# Antibody Fv substitutions against a DUF4325 domain-containing protein

The target was a DUF4325 domain-containing protein from an unclassified Methanimicrococcus. Its site was largely helical, with acidic side chains beside a hydrophobic patch.

Target sequence: MVNILTNTLNICKIIDSEFAVSFENGEKVYSEIKREIGNHGKVILSFAGISKAIPAFFSFLILVPEDFEGSQIRDLIEFKDMSEDHENIIDMVIVHTQKYHQDPEAYNSTFGSMLEI

Starting Fv: VH: EVKLLESGPGLVQPSQTLSLTCTVSGFSLKFYMVSWVRQPPGKGLEWIAAIMFFGDDTYNSALKSRLSINRDTSKSQVFLKMNSLQTEDTAIYFCTRVRIVRNKIYWGPGTMVTVSS VL: DIQMTQSPPSLSASLGDKVTITCQASQDIGKELAWYQQKPGKAPRQLIRYNSSRMLGTPSRFSGSGSGRDFSFSISNVASEDIASYYCLQFDKPLTFGAGTKLEIK

Co-folded model of the target and the binder:
């Protein structure tokens, strides 16, 4: 099997901002993530240059298992250059993606507003 | 510096309820997953429960009916209760902080709980 | 819950040997696996994350490999300080340890 080249996406360059705080820009980043995974099987997502982020910016990652045949976020996306605050956000997104796909109705009734913060 | 410190009763009788406290420092409970792991003497490690970012809980399914986990973020404390103790519940109980995105666990020193008449 | 089947439950090795421990997950966990060393009376020490990445300070004679459901951990050139129990841990959901492997020298 030929090795798949992995590309690095810089969040701050995709959104032209140090602030990862809007749903619209989160969707833009997720579109780029999907393209790179489709082309190369994996992607590296760099937080270099990001000063502030919120969970809602990464809400589209909940779709990774649906978009990629049940793959987990960490199987396809490697995260680099994170502050401790960034790590907190990504841990939360990973856990809630798992909870959503285990029982979507229980998740939506209990935790659905979490990613809208 | 991240620190976790367990405290508990030491000796407890069968059929009673175990109450354990983990006091943490160096991080905020609001943003981290904290879990309990136990180890019976001479035996392996067993994950038993976790409390997560918004105070939601998860349990080892084999023990779930006997367990509850709670926290008080203002006191930096996590609490574990286990009902209907039996001698097989004799173990060292460890409090841990989990960083999922890094595949990393920070361990407390553990507290010994002996269930005996 | 994901079940982790770890083998063998114990090993006896001579100094300088290579030993191998295996873990099998009940479902595909990708590379969400860590390996721990535990000496008596101590908290476990993490040696490897993401199935093959050594933690800082882990000697190169410790290695891990695999993916999906089948994982291996090897110690080359076994030394006396390697006497311990070894555990795999899956990080996929919720956390599950293997039953452990006790390594003895001689």
């Amino acid at each position: 099997m030929v090795n798949i080249l992995t590309n690095t996406l810089n969040i701050c360059k995709i959104i032209d901002s140090e602030f990862a705080v809007s749903f619209e820009n989160g969707e833009k980043v997720y579109s780029e993530i999907k393209r790179e995974i489709g082309n190369h099987g994996k992607v590296i997502l760099s937080f270099a240059g990001i000063s502030k982020a919120i969970p809602a910016f990464f809400s589209f990652l909940i779709l990774v298992p649906e978009d990629f045949e049940g793959s987990q976020i960490r199987d396809l996306i490697e995260f680099k250059d994170m502050s401790e605050d960034h790590e907190n956000i990504i841990d939360m997104v990973i856990v809630h993606t798992q909870k959503y796909h285990q029982d979507p109705e229980a998740y939506n009734s209990t935790f659905g507003s979490m990613l809208e913060i | 510096e991240v620190k976790l410190l367990e405290s508990g009763p030491g000796l407890v009788q069968p059929s009673q309820t175990l109450s354990l406290t983990c006091t943490v420092s160096g991080f905020s409970l609001k943003f981290y997953m904290v879990s309990w792991v136990r180890q019976p003497p001479g035996k392996g490690l067993e994950w038993i429960a976790a409390i997560m970012f918004f105070g939601d809980d998860t349990y080892n399914s084999a023990l779930k009916s006997r367990l509850s986990i709670n926290r008080d973020t203002s006191k930096s404390q996590v609490f574990l209760k286990m009902n209907s103790l039996q001698t097989e519940d004799t173990a060292i109980y460890f409090c841990t902080r989990v960083r999922i995105v890094r595949n990393k666990i920070y361990w407390g020193p553990g507290t010994m709980v002996t269930v005996s008449s | 819950d994901i079940q982790m089947t770890q083998s063998p439950p114990s090993l006896s090795a001579s100094l300088g040997d290579k030993v191998t421990i295996t873990c099998q997950a009940s479902q595909d966990i990708g590379k969400e696996l860590a390996w721990y060393q535990q000496k008596p009376g101590k908290a476990p020490r993490q040696l490897i994350r993401y199935n093959s990445s050594r933690m800082l300070g882990t000697p190169s004679r410790f290695s891990g490999s695999g993916s999906g459901r089948d994982f291996s951990f090897s110690i080359s050139n076994v030394a006396s300080e390697d006497i311990a129990s070894y555990y795999c841990l899956q990080f996929d959901k919720p956390l599950t340890f293997g039953a452990g492997t006790k390594l003895e020298i001689k």

All structures and binding outcomes described here were predicted computationally, and none was measured. Numbering is sequential along each chain and follows no antibody scheme.

At the start, the third heavy-chain binding loop met target Glu87, Asn88 and Asp91, while the second lay against Met92 and Val95. The light chain reached target Arg74 and Gln98.

## Design 1: heavy-chain p.Tyr32Phe + p.Phe53Trp

Together, these substitutions weakened predicted binding relative to the start. Tyr32 had hydrogen-bonded to target Glu84, and Phe53 had rested against target Asp91, Met92 and Val95. The missing hydroxyl or the larger ring may have been responsible, but the variant had no reliable pose to inspect.

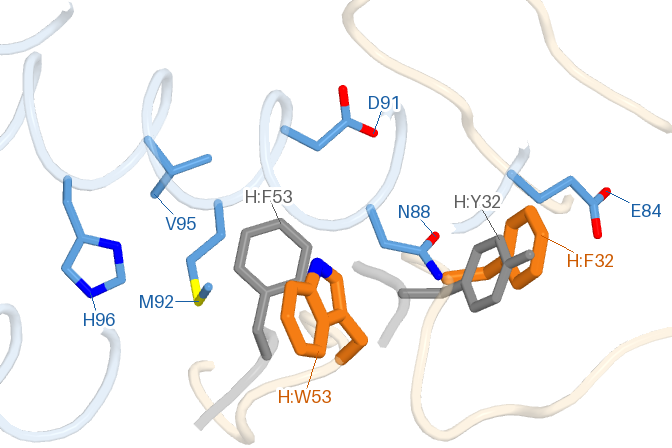
Heavy-chain p.Tyr32Phe + p.Phe53Trp near target Glu84, Asn88, Met92 and Val95, with old side chains gray, new ones orange and target residues blue. The close-ups each come from a single predicted structure, whose polar contacts are dashed; only those that persist from model to model count as bonds in the text.

## Design 2: heavy-chain p.Phe31Asp

With p.Phe31Asp, predicted affinity climbed, and the substitution was carried forward. Both the aromatic ring and the small acid lay against target Asn88, so the contacts did not explain the gain.

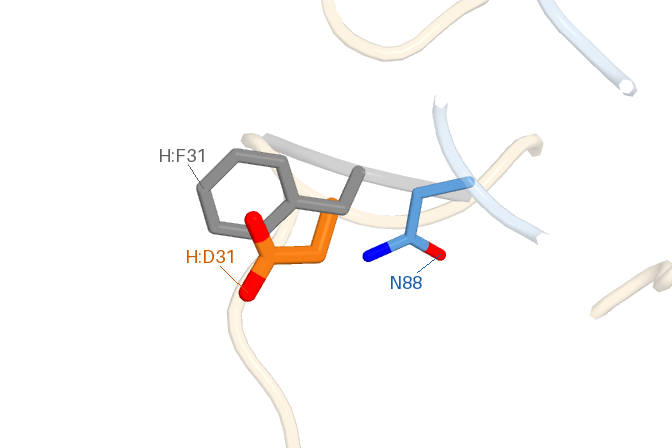
Heavy-chain p.Phe31Asp beside target Asn88.

## Design 3: heavy-chain p.Arg99Leu + light-chain p.Asp92Tyr

Placed in the best design so far, this pair shifted predicted binding very unfavorably. Arg99 had formed salt bridges with target Glu87 and Asp91, which leucine cannot supply. Light-chain Asp92 had made backbone hydrogen bonds with target Arg74 and Gln98. The new pose was uncertain, and the two effects could not be separated.

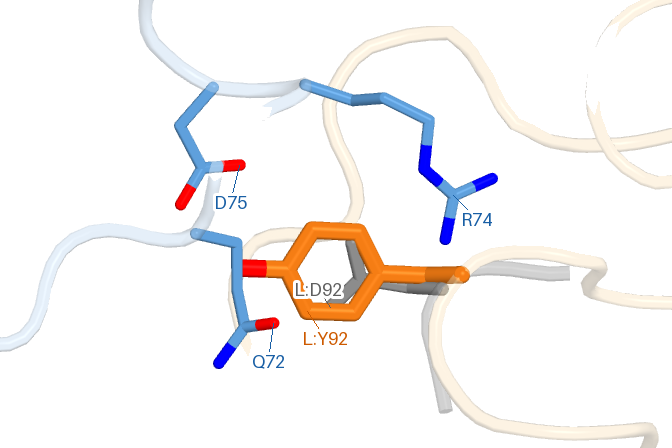
Light-chain p.Asp92Tyr overlaid on the earlier pose, near target Gln72, Arg74 and Asp75.

## Design 4: heavy-chain p.Phe54Tyr

The computed verdict on p.Phe54Tyr was strongly detrimental. Phe54 had nestled against target Met92 and Met114. An added hydroxyl may be costly in such nonpolar surroundings, although no dependable pose supported that inference.

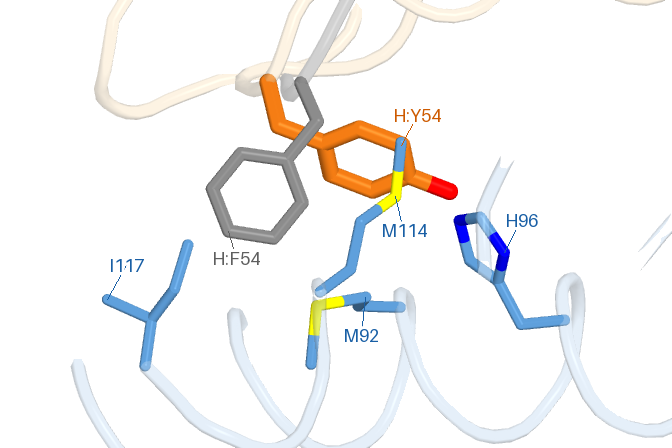
Heavy-chain p.Phe54Tyr overlaid on the earlier pose, near target Met92, His96, Met114 and Ile117.

## Design 5: heavy-chain p.Arg99Lys + p.Arg102Tyr

Predicted binding moved sharply downward with this pair, and the binder could not be placed reliably. Both arginines had formed salt bridges with target Glu87. Tyrosine removed one charge, while lysine kept the other without the broad guanidinium group that can engage several partners. Either change could have mattered.

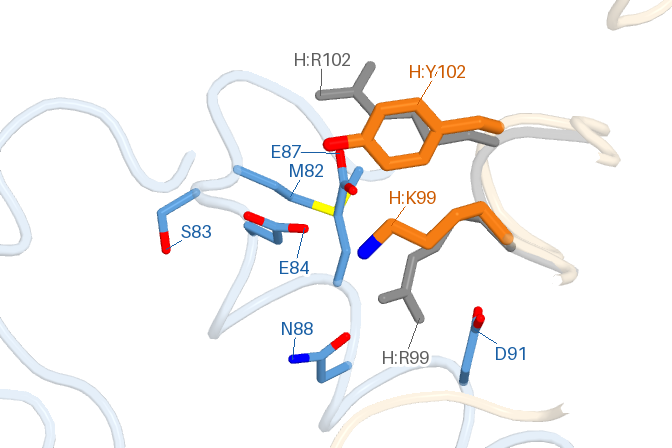
Heavy-chain p.Arg99Lys + p.Arg102Tyr overlaid on the earlier pose, near target Met82, Glu87, Asn88 and Asp91.

## Design 6: heavy-chain p.Tyr32Arg

Upon p.Tyr32Arg, the complex was predicted to form less readily. A salt bridge replaced the hydrogen bond to target Glu84, but heavy-chain Arg99 lost its packing against target Glu87 and its hydrogen bonds to that residue's backbone and to Asn88. The new ion pair apparently did not repay that disturbance.

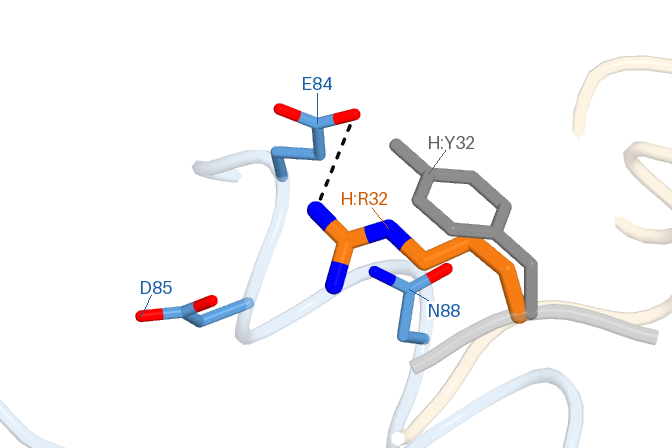
Heavy-chain p.Tyr32Arg near target Glu84, Asp85 and Asn88.

## Design 7: heavy-chain p.Arg99Gly

On its own, p.Arg99Gly greatly weakened predicted binding and left no trustworthy pose. Glycine removed the side chain that had linked target Glu87, Asn88 and Asp91, and may also have loosened the loop. Here the loss could be assigned to position 99 alone.

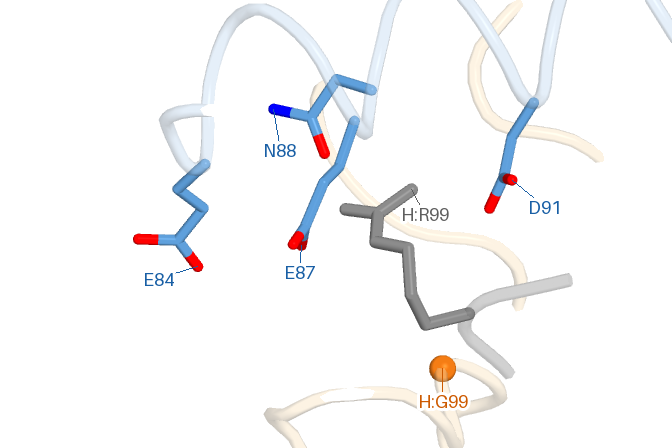
Heavy-chain p.Arg99Gly overlaid on the earlier pose, near target Glu87, Asn88 and Asp91.

## Design 8: light-chain p.Glu32Gln

Modelled affinity rose with p.Glu32Gln, which joined heavy-chain Asp31 in the best design so far. Glutamine stayed against target Arg74, exchanging a salt bridge for a hydrogen bond, and light-chain Asp92 gained a hydrogen bond to target Gln72. A neutral amide may have suited this spot because the target's basic Arg74 adjoins its acidic Asp75.

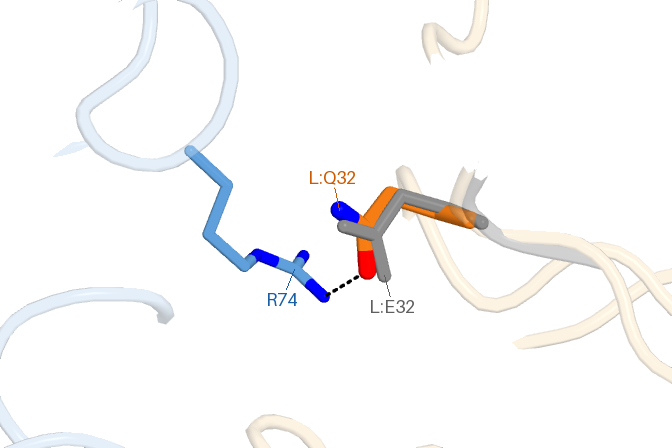
Light-chain p.Glu32Gln beside target Arg74.

## Design 9: heavy-chain p.Phe53Arg + p.Arg99Thr

Added to the best design so far, these substitutions shifted predicted binding far in the unfavorable direction. Arginine introduced a charge where Phe53 had met hydrophobic target Met92 and Val95, and threonine could not reproduce the salt bridges of Arg99. The pose was unresolved, as was each substitution's share of the loss.

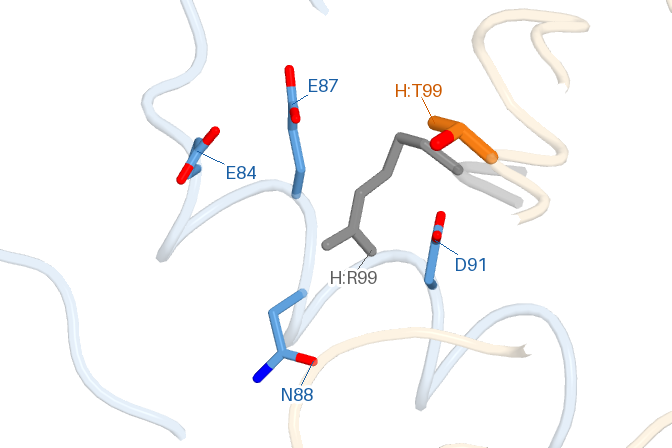
Heavy-chain p.Arg99Thr overlaid on the earlier pose, near target Glu87, Asn88 and Asp91.

## Design 10: heavy-chain p.Arg99Asn + light-chain p.Asp92Tyr

The prediction for this pair was severely detrimental, with no credible pose. Short, neutral asparagine probably could not bridge target Glu87 and Asp91 as Arg99 had. Tyrosine replaced an aspartate that had hydrogen-bonded to target Gln72, but its own effect remained unknown.

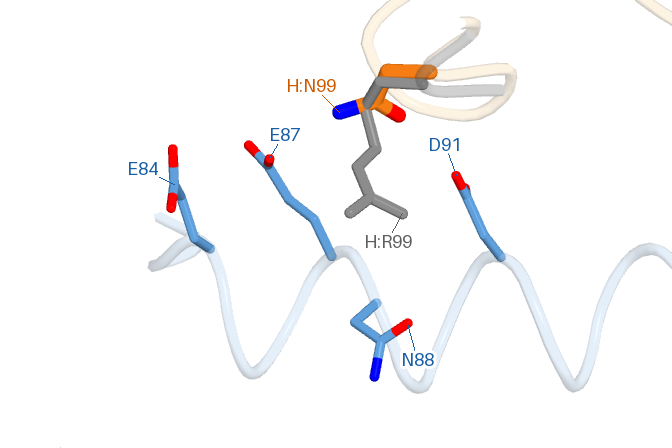
Heavy-chain p.Arg99Asn overlaid on the earlier pose, near target Glu87, Asn88 and Asp91.

## Design 11: light-chain p.Lys31Arg

For p.Lys31Arg, the direction of predicted binding was downward. Lysine had formed a salt bridge with target Glu78, whereas arginine sat near target Lys42. Although the charge was conserved, attraction appeared to give way to repulsion.

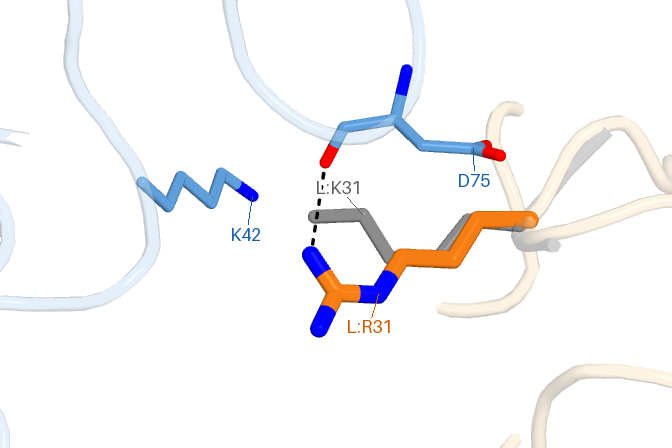
Light-chain p.Lys31Arg near target Lys42 and Asp75, with the old binder overlaid on the new pose.

## Design 12: heavy-chain p.Val98Thr

After p.Val98Thr, the complex was expected to form much less readily. Val98 had only grazed target Asp91 and the variant's placement was uncertain, so contacts offered no explanation. The nonpolar valine may have supported the loop carrying Arg99.

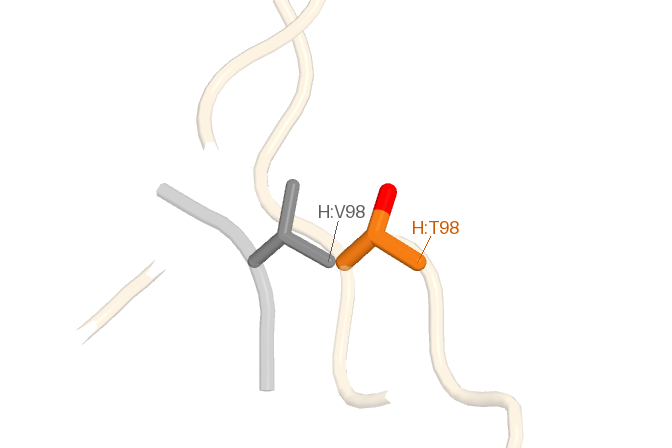
Heavy-chain p.Val98Thr, with no target residue close enough to draw.

## Design 13: light-chain p.Phe91Leu + p.Asp92Phe

This pair strengthened predicted binding, and both substitutions were kept. Both positions lost backbone hydrogen bonds to target Arg74, which Leu91 merely brushed. Phe92 lay against target Gln72 in place of the aspartate's hydrogen bond and retained the backbone bond to Gln98. Added packing or less negative charge may have helped, but neither substitution was tested alone.

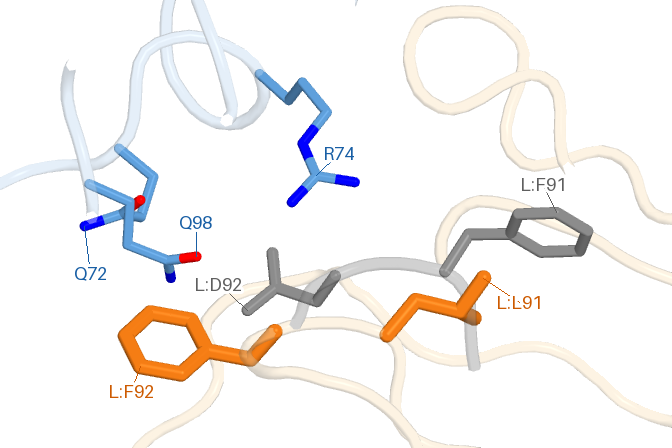
Light-chain p.Phe91Leu + p.Asp92Phe near target Gln72, Arg74 and Gln98.

## Design 14: heavy-chain p.Arg99His + p.Arg102Asn

With these substitutions, predicted affinity fell steeply and no reliable pose emerged. Both arginines had paired with target Glu87, and Arg99 also with Asp91. Their shorter, largely neutral replacements probably left those acids without partners.

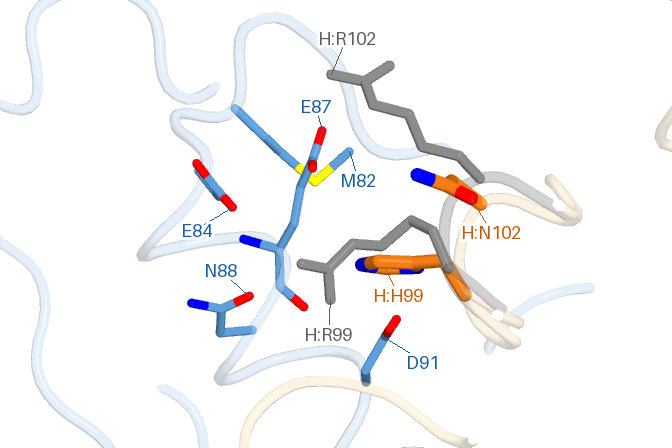
Heavy-chain p.Arg99His + p.Arg102Asn overlaid on the earlier pose, near target Met82, Glu87, Asn88 and Asp91.

## Design 15: heavy-chain p.Ile100Leu + light-chain p.Lys93Leu

In the best design so far, this pair shifted predicted binding favorably and was carried forward. Leu100 kept the contacts with target Asp91 and added a backbone hydrogen bond to Arg74. Lys93 had scarcely reached the target, whereas Leu93 rested on Val95 and made a backbone hydrogen bond to Gln98.

Better hydrophobic coverage may have contributed, though the credit could not be divided. The gain came despite heavy-chain costs: Asp31 approached acidic target Glu84 and Asp85, Phe54 left target His96, and Arg99 lost its bond to the target Glu87 backbone.

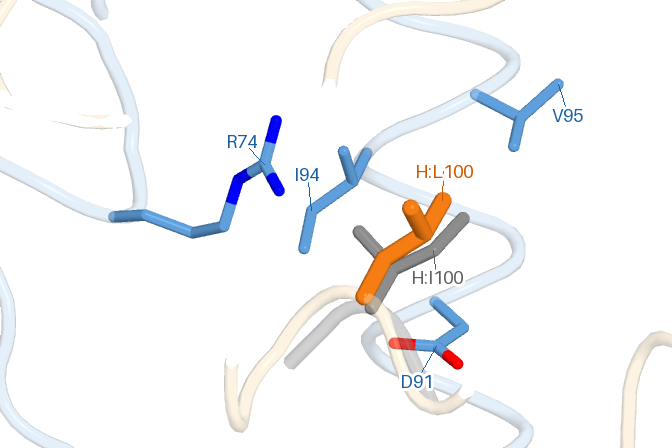
Heavy-chain p.Ile100Leu near target Arg74, Asp91, Ile94 and Val95.

## Design 16: heavy-chain p.Asp31Asn + p.Val101Ile

This pair was predicted to be roughly inconsequential and was not kept. Asn31 removed a like charge near target Glu84 and Asp85 but traded hydrogen bonds with Asn88 for packing. Ile101 retained valine's contacts and reached target Arg74, while heavy-chain Leu100 lost its backbone bond there. Gains and losses may have cancelled.

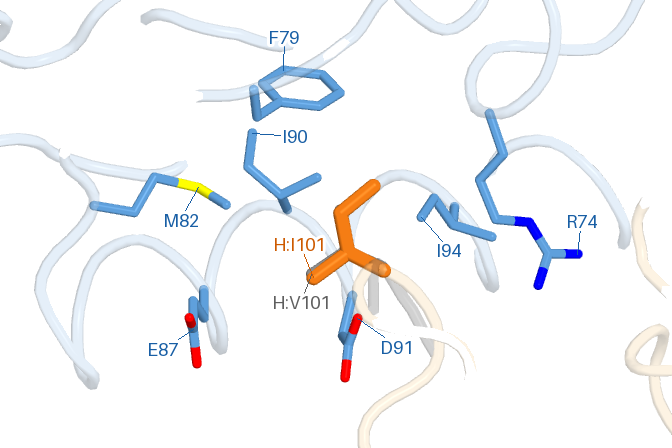
Heavy-chain p.Val101Ile near target Arg74, Phe79, Met82, Ile90 and Ile94.

## The retained substitutions and what the target favored

Design 15 was the best overall, with far better predicted binding than the start and a confidently modelled interface. It carried heavy-chain p.Phe31Asp + p.Ile100Leu and light-chain p.Glu32Gln + p.Phe91Leu + p.Asp92Phe + p.Lys93Leu.

Final Fv: VH: EVKLLESGPGLVQPSQTLSLTCTVSGFSLKDYMVSWVRQPPGKGLEWIAAIMFFGDDTYNSALKSRLSINRDTSKSQVFLKMNSLQTEDTAIYFCTRVRLVRNKIYWGPGTMVTVSS VL: DIQMTQSPPSLSASLGDKVTITCQASQDIGKQLAWYQQKPGKAPRQLIRYNSSRMLGTPSRFSGSGSGRDFSFSISNVASEDIASYYCLQLFLPLTFGAGTKLEIK

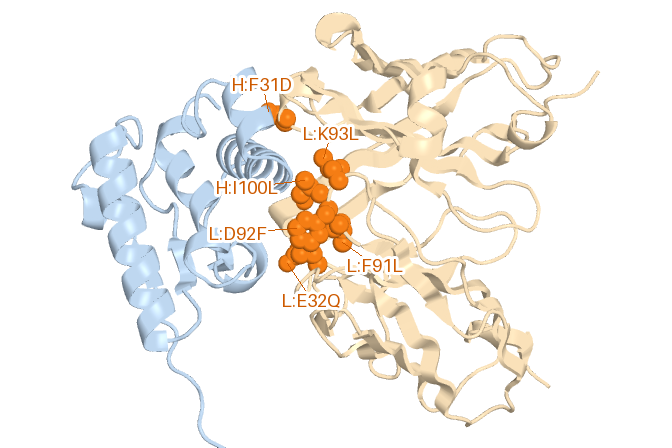
The final complex, with the target pale blue, the binder pale orange and side chains differing from the start as orange spheres.

Above all, the predictions favored arginine at heavy-chain 99, facing target Glu87, Asn88 and Asp91. Every design that replaced it fared far worse, although only glycine was tested alone. Heavy-chain Arg102 shared target Glu87, and Val101 supplied an aliphatic side chain against target Phe79, Met82, Ile90 and Ile94. The favored heavy chain also had Phe53 and Phe54 against target Met92, Tyr32 hydrogen-bonded to target Glu84, and a small, polar Asp31 by target Asn88.

On the light chain, the predictions favored less charge at positions 32, 92 and 93: an amide beside target Arg74 and Asp75 and, on the evidence of paired substitutions, hydrophobic side chains toward target Gln72, Val95 and Gln98. They argued against arginine at heavy-chain 32 or light-chain 31, and against even a conservative-looking hydroxyl at heavy-chain 54 or 98.